A phenylalanine on a helix of the target, a bacterial TIGR02265 family protein, offers its ring to a 68-residue minibinder. Around it lies a largely hydrophobic site that also includes an arginine.

Target sequence: MNVKGTALAVLPIFIESKFGKEGLNKWLESLNTEAVALYQEANTIKLNQWYPLKESYLEPTAALCELFYDNDPKGAWEVGRFSADYALKGVYKAFVKMTSVSFFIKRASLLMTTYYQPSTMELKSSTYSQAVLHMTEFPEAHHLIESRIGGWIQRSLEIHGCKEVAVETTKSLADDDPHTEFILSWK

Starting binder: MNKEKLRELYEKIKSLNEKEQKKEIKKFLKETYSEEEFNNIPNVDILVDFVLEVLKTYKAEEIIRRKR

The predicted pose of the binder on its target:
């Protein structure tokens, strides 16, 4: 699978923001040779280019979880939350709040699929306080990637104005389920 | 967001088909924001969808208001 450079570029920004320059250097030192070449210099990553998912995205994400989060997928969740702020602040924020929650969830899930190739996400149902998303195509599914997606969804709903947002992964392609299921709830 | 600018955009595009509406909305975004802000928009085409949805809501409200 491939991932868009936009999703890669946020990783060093997140790490420096949370753990400082020392944390960033420690993470860079932990990366494989291919990943170091991408991340050691600003502007090496081309935002509209596709990169190999495993080497450029998954392994660097696992490294940050190992270094800073005791191997807890929560590290990927926090990257996801930060990524939503990064993606939806400014120009997007002005417009997203003026749409219904249902329209927002459908378009935000579509935006998420533009970062991964191939990928498919479907809005299965929505109510005034709940929604169900299915990720039906993701050949190299992994719990860390699902955690990052969960965090992105959670924060995106908060940015829209939803309160007490929870995102629960109840089925996972990484566990050989037929799809990944995210159950979204808010008050 | 400046409601007068959105109103002007709506009046400009309301008679166009959806393909042309999206084209005009993209042009509006490029003209409204700095080159730096515009170039940092993740997936500008999805942002165009949000703007179009906002304008559709404005159109519906405008029609209801005129009938009252």
């Amino acid at each position: 699978m491939n991932v868009k450079g936009t999703a890669l570029a946020v990783l060093p920004i997140f790490i420096e923001s949370k753990f400082g320059k020392e944390g960033l250097n420690k993470w860079l030192e932990s990366l494989n040779t291919e990943a170091v070449a991408l991340y050691q210099e600003a502007n090496t990553i081309k935002l509209n280019q596709w990169y190999p998912l495993k080497e450029s995205y998954l392994e660097p994400t696992a490294a940050l979880c190992e270094l800073f989060y005791d191997n807890d997928p929560k590290g990927a969740w926090e990257v996801g939350r930060f990524s939503a702020d990064y993606a939806l602040k400014g120009v997007y924020k002005a417009f997203v709040k003026m749409t219904s929650v249902s329209f927002f969830i459908k378009r935000a899930s579509l935006l998420m699929t533009t970062y991964y190739q191939p990928s498919t996400m479907e809005l299965k149902s929505s109510t005034y306080s709940q929604a169900v998303l299915h990720m039906t195509e993701f050949p190299e599914a992994h719990h860390l990637i699902e955690s990052r997606i969960g965090g992105w969804i959670q924060r995106s709903l908060e940015i829209h104005g939803c309160k007490e947002v929870a995102v629960e992964t109840t089925k996972s392609l990484a566990d050989d389920d037929p799809h990944t299921e995210f159950i979204l709830s808010w008050k | 967001m400046n409601k007068e600018k959105l109103r002007e955009l709506y009046e400009k595009i309301k008679s166009l088909n959806e393909k042309e509406q999206k084209k005009e909305i993209k042009k509006f975004l490029k003209e409204t924001y700095s080159e730096e802000e515009f170039n940092n928009i993740p997936n500008v085409d999805i942002l165009v969808d949000f703007v179009l949805e906002v304008l559709k809501t404005y159109k519906a409200e405008e029609i209801i208001r005129r009938k009252r």

All structures and binding changes here are computed, and none is confirmed by measurement. Each round makes replacements in the baseline, the best binder so far.

## Round 1

Q: Binder Val51, in helix 3, rests against target Phe95. What's the verdict on arginine in its place?

A: Unfavorable: predicted binding weakens, and no reliable pose emerges. A long, charged side chain probably suits this hydrophobic contact poorly.

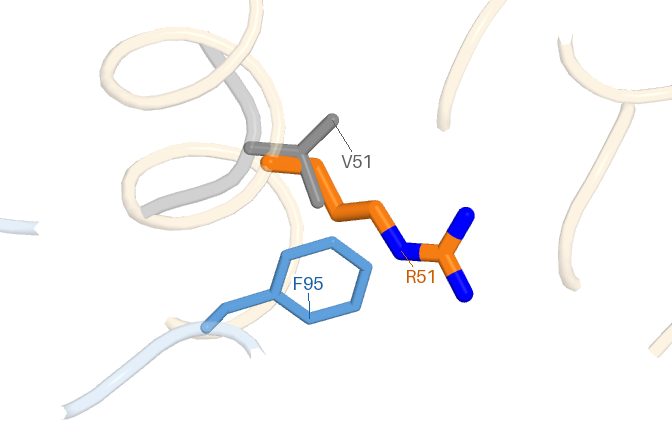
Arginine (orange) in place of Val51 (gray), with target Phe95 (blue). Throughout, dashed lines are the polar contacts of just the one model drawn; some don't hold up in repeat predictions, and the text doesn't count them.

## Round 2

Q: Binder Tyr33, in a loop, touches target Val91, while Leu47 in helix 3 meets target Val91, Tyr92 and Phe95. With lysine in place of Tyr33 and isoleucine in place of Leu47, which way would binding move?

A: Downward, by prediction, with no dependable pose. Losing the ring or branching closer to the backbone could spoil the packing.

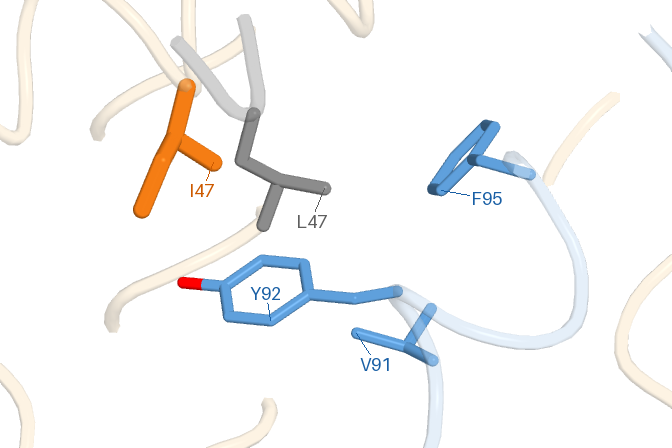
Isoleucine in place of binder Leu47, with target Val91, Tyr92 and Phe95.

## Round 3

Q: Binder Leu6 grazes target Phe95 and Met98, and binder Glu53 meets target Thr99 and Phe103. If I put methionine in place of Leu6, tyrosine in place of Leu47 and aspartate in place of Glu53, does binding go down?

A: Yes, predicted binding drops, and the pose is uncertain. Tyrosine may crowd leucine's spot, though any of the three could be responsible.

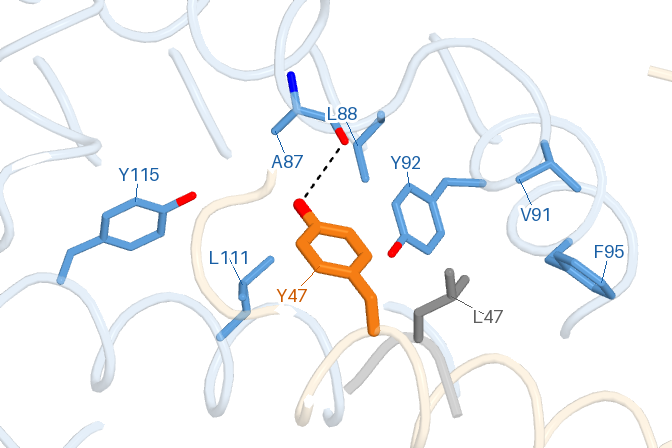
Tyrosine in place of binder Leu47, with target residues including Val91, Tyr92 and Phe95.

## Round 4

Q: Binder Pro42, in a loop, touches target Ala87 and Tyr92; Val54 in helix 3 touches target Met98. What's the verdict on leucine in place of Pro42 and threonine in place of Val54?

A: Favorable: predicted binding strengthens, and both are kept. Leu42 reaches target Leu111, Thr114 and Tyr115, while Thr54 adds packing against target Phe95 and a hydrogen bond to its backbone. Either gain could help.

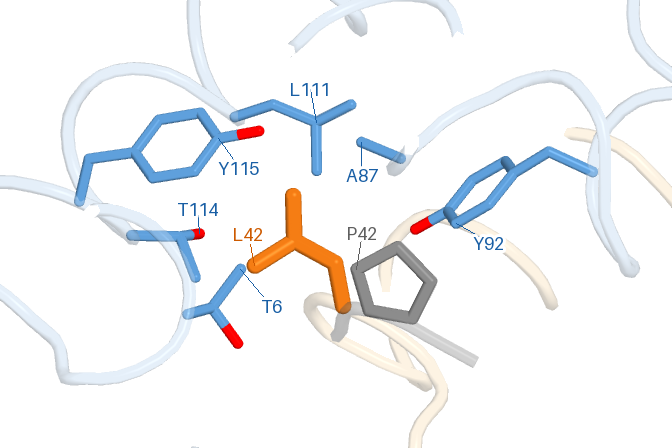
Leucine in place of Pro42, with target residues including Leu111, Thr114 and Tyr115.

## Round 5

Q: Binder Lys67, in helix 4, makes no lasting contact. With leucine in its place, where would binding go?

A: Upward, by prediction, so leucine stays. It packs against target Ala94 and Met98, and binder Ile63 and Arg66 also meet that methionine. Covering this nonpolar patch likely explains the gain.

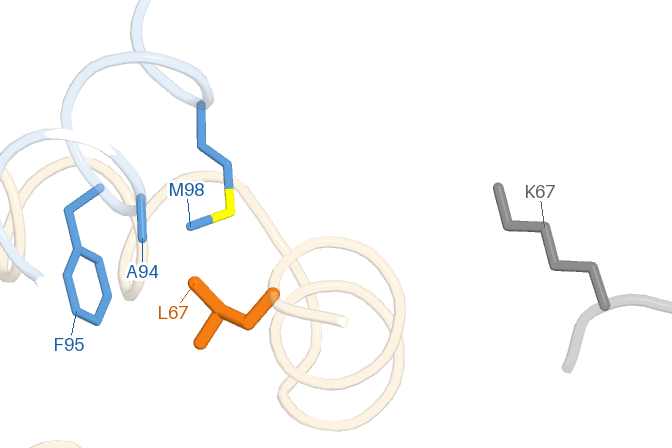
Leucine in place of Lys67, the old binder overlaid on the new pose, with target Ala94, Phe95 and Met98.

## Round 6

Q: Binder Glu53 lies against target Thr99 and Phe103, and Leu67 against target Ala94 and Met98. Does binding fall with isoleucine in place of Glu53 and valine in place of Leu67?

A: Yes, modelled binding falls. Ile53 keeps the same partners, but Val67 loses target Met98, so valine may be too short.

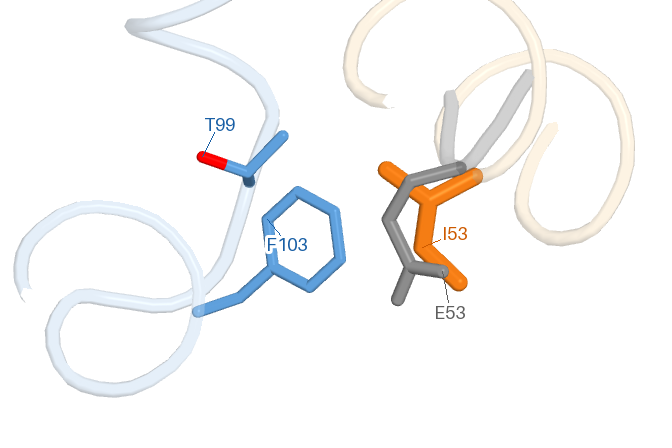
Isoleucine in place of Glu53, with target Thr99 and Phe103.

## Round 7

Q: Binder loop residue Asn43 hydrogen-bonds to target Tyr92 and Thr114, and Arg66 touches target Met98. How do serine in place of Asn43 and methionine in place of Arg66 fare?

A: Unfavorably: predicted binding weakens. The Tyr92 and Met98 contacts survive, but binder positions 42 and 43 both lose target Thr114. That loss or the missing charge may be responsible.

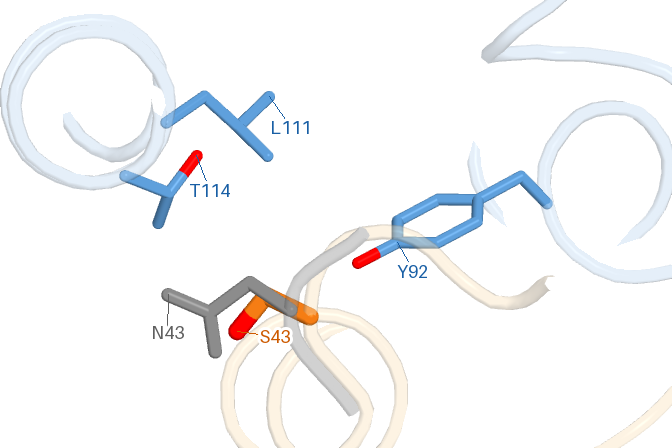
Serine in place of Asn43, with target Tyr92, Leu111 and Thr114.

## Round 8

Q: Unlike Asn43, binder Phe28 (helix 2) and Glu37 (loop) lack steady contacts. Suppose the baseline acquires tryptophan in place of Phe28, alanine in place of Glu37 and serine in place of Asn43: which way does binding move?

A: Upward, as computed, and all three carry forward. Trp28 reaches target Phe95, while Ala37 and Ser43 only brush target Tyr92. The binder loop trades contacts, with Asn39 now hydrogen-bonding to the backbone of target Ala87. The larger ring plausibly helps, but its effect is not isolated.

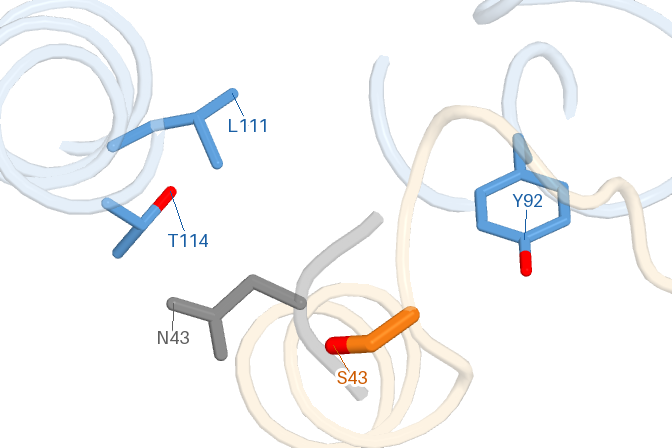
Serine in place of Asn43, with target Tyr92, Leu111 and Thr114.

## Round 9

Q: Binder loop residues Glu35 and Arg68 have no regular target partner. If I introduce lysine in place of Glu35 and glutamine in place of Arg68, does binding go down?

A: No, predicted binding rises, and both join the baseline. Neither new residue engages the target, so contacts do not explain it.

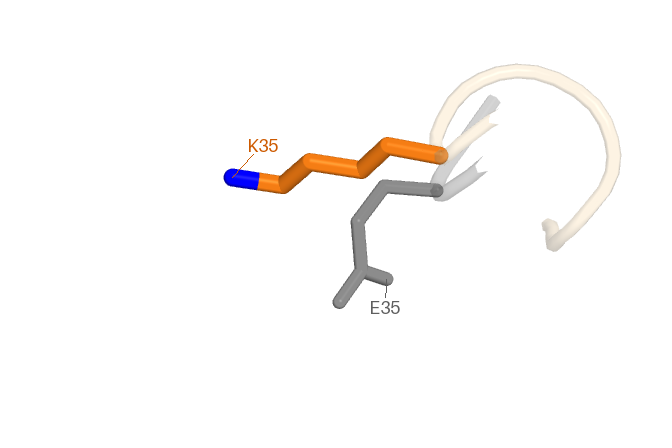
Lysine in place of Glu35, with no target residue close enough to draw.

## Round 10

Q: Binder Leu29 grazes target Val91, Val51 meets target Phe95, and Leu67 now covers target Phe95 and Met98. What's the verdict on phenylalanine in place of Leu29, isoleucine in place of Val51 and glutamate in place of Leu67?

A: Very unfavorable: much weaker predicted binding. Phe29 and Ile51 pack against target Val91 and Phe95 respectively, but Glu67 loses contact. Charge at this nonpolar patch is a likely contributor.

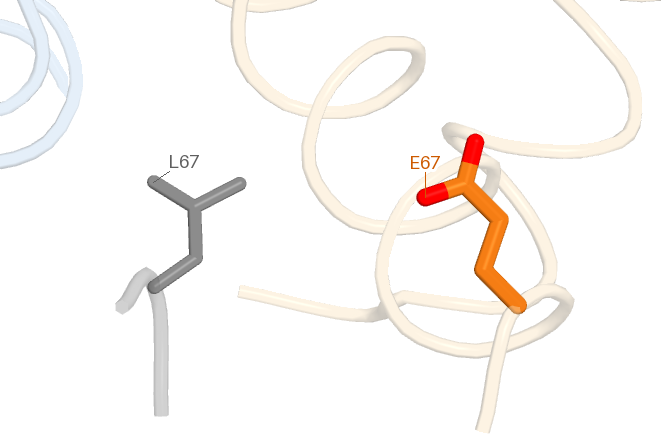
Glutamate in place of Leu67, the old binder overlaid on the new pose, with no target residue close enough to draw.

## Round 11

Q: With only tryptophan in place of Leu67, over target Phe95 and Met98, where would binding head?

A: Sharply downward, by prediction. Trp67 keeps both partners and adds target Val91 and Ala94, so the contacts alone do not explain the drop. Its bulk may strain the fit.

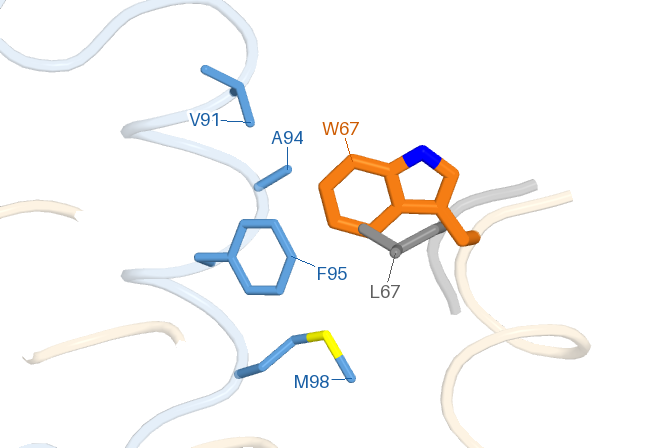
Tryptophan in place of Leu67, with target Val91, Ala94, Phe95 and Met98.

## Round 12

Q: Binder Tyr33 touches target Val91, and Asn39 bonds to the backbone of target Ala87. Does binding drop with tryptophan in place of Tyr33 and tyrosine in place of Asn39?

A: Yes, it is expected to. Trp33 retains its partner, but Tyr39 disengages. Binder Asn40 takes over the hydrogen bond and leaves target Leu47, perhaps a poorer loop arrangement.

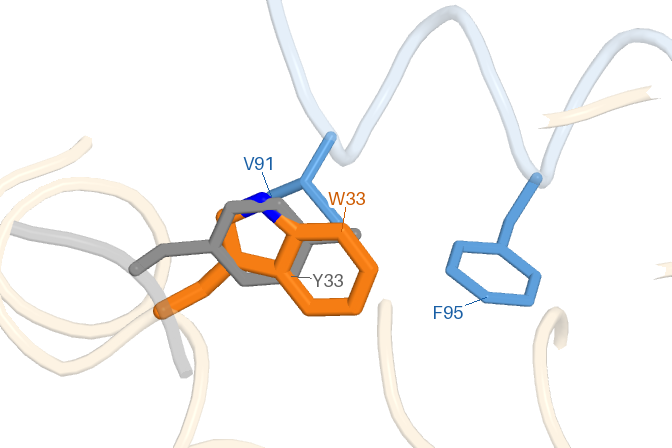
Tryptophan in place of Tyr33, with target Val91 and Phe95.

## Round 13

Q: Binder Leu42 nestles among target Ala87, Leu88, Tyr92 and Leu111, the last also touched by binder Ile46. What's the verdict on arginine in place of Leu42 and glutamine in place of Ile46?

A: Strongly unfavorable: predicted binding is far weaker, with no trustworthy pose. Burying charged or polar groups here probably costs too much.

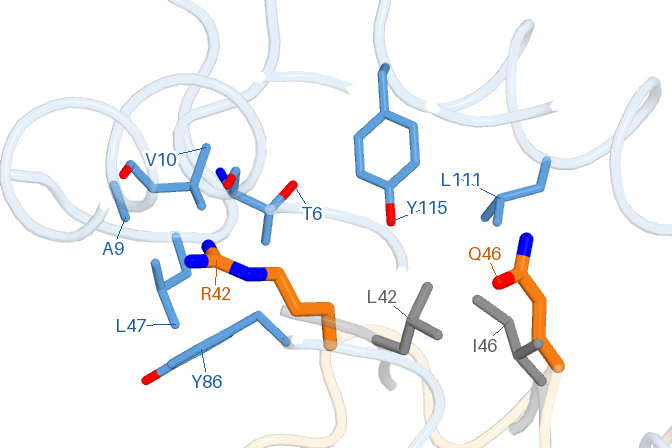
Arginine in place of Leu42 and glutamine in place of Ile46, overlaid on the earlier pose, with target residues including Tyr86, Leu111 and Tyr115.

## Round 14

Q: Binder Thr54 contacts target Phe95 and Met98. With valine back in its place, where would binding move?

A: Probably nowhere; the prediction stays about flat, and threonine remains. Similarly shaped valine keeps both contacts, suggesting that the hydroxyl is dispensable and that Leu42 matters more in round 4.

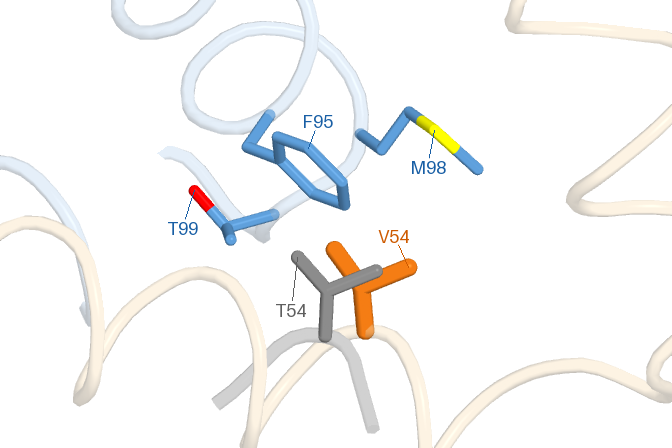
Valine in place of Thr54, with target Phe95, Met98 and Thr99.

## Round 15

Q: Binder Arg66 leans on target Met98. If I put leucine in its place, does binding go down?

A: Yes, predicted binding drops steeply. Leu66 keeps that contact, though the binder loop shifts partners and Asn39 loses its hydrogen bond. Since methionine here also belongs to a losing variant, arginine's charge may matter.

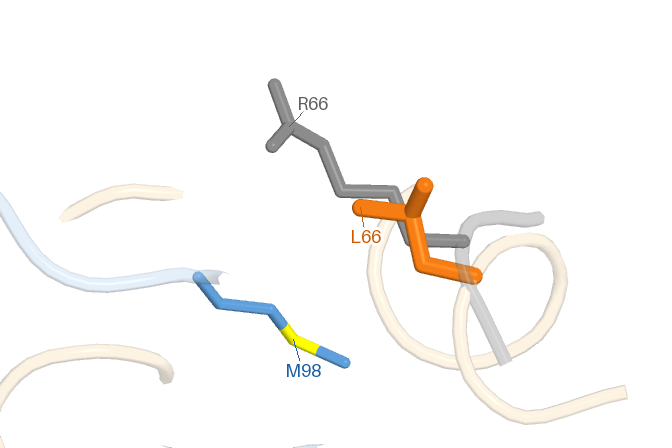
Leucine in place of Arg66, with target Met98.

## Round 16

Q: Binder loop residue Phe38 skims target Tyr92, and Ile46 in helix 3 meets target Leu111. How do alanine in place of Phe38 and threonine in place of Ile46 fare?

A: Very unfavorably: computed binding is much weaker. Thr46 still reaches target Leu111, but the loop loses hydrogen bonds to target Ala87 and Tyr115. Phe38 may brace that loop, or threonine may be too polar.

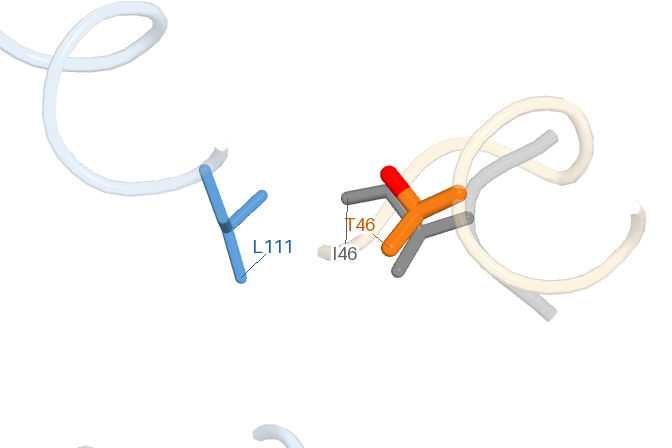
Threonine in place of Ile46, with target Leu111.

## Round 17

Q: Binder Leu47 touches target Val91, Tyr92 and Phe95, while Phe50 sits among target Phe95, Val96, Thr99, Phe103, Phe104 and Arg107. With alanine in place of Leu47 and histidine in place of Phe50, which way would binding move?

A: Far downward, by prediction, and the pose shifts. Ala47 retains only target Tyr92, while His50 keeps most of its neighbors. Lost bulk and a polar ring in a hydrophobic pocket could both hurt.

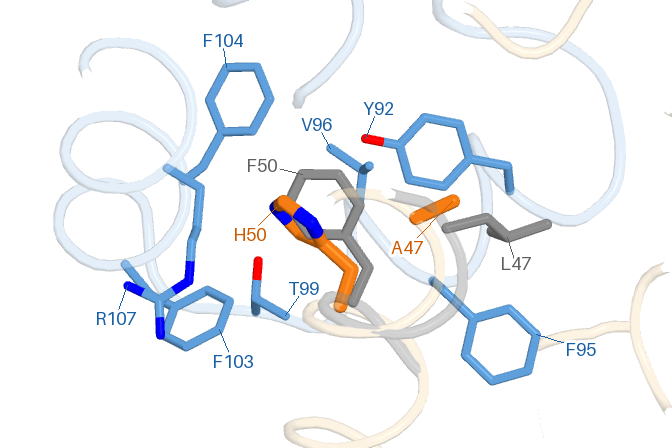
Histidine in place of Phe50 and alanine in place of binder Leu47, with target residues including Tyr92, Phe95 and Phe103.

## What this target wants

The best design comes from round 9 and is predicted to bind far better than the start. It carries Trp28, Lys35, Ala37, Leu42, Ser43, Thr54, Leu67 and Gln68.

Final binder: MNKEKLRELYEKIKSLNEKEQKKEIKKWLKETYSKEAFNNILSVDILVDFVLETLKTYKAEEIIRRLQ

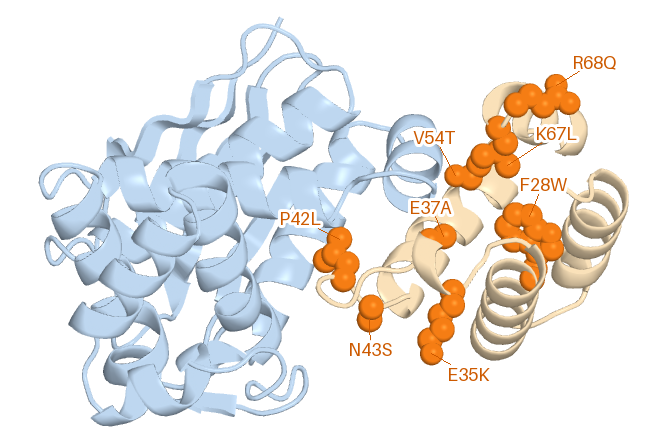
The final complex, target pale blue and binder pale orange, with side chains that differ from the start as orange spheres.

The predictions favor a fitted hydrophobic face: binder Leu42 and Ile46 against target Leu111, binder Phe50 beside target Phe103 and Phe104, and binder Trp28, Leu47 and Val51 around target Phe95. Leucine is the best residue tried at binder position 67, over target Phe95 and Met98, while position 54 accepts threonine or valine.

They also favor keeping the binder's Arg66 and hydrogen-bonding Asn39. Binder Asp49 forms a salt bridge with target Arg107, though no round tests it. The predictions argue against charge at binder position 51, tryptophan at 67 and leucine at 66. Less certainly, because these replacements come in combination, they disfavor charged or polar side chains at 42, 46, 50 and 67, and any reshaping of binder Leu47.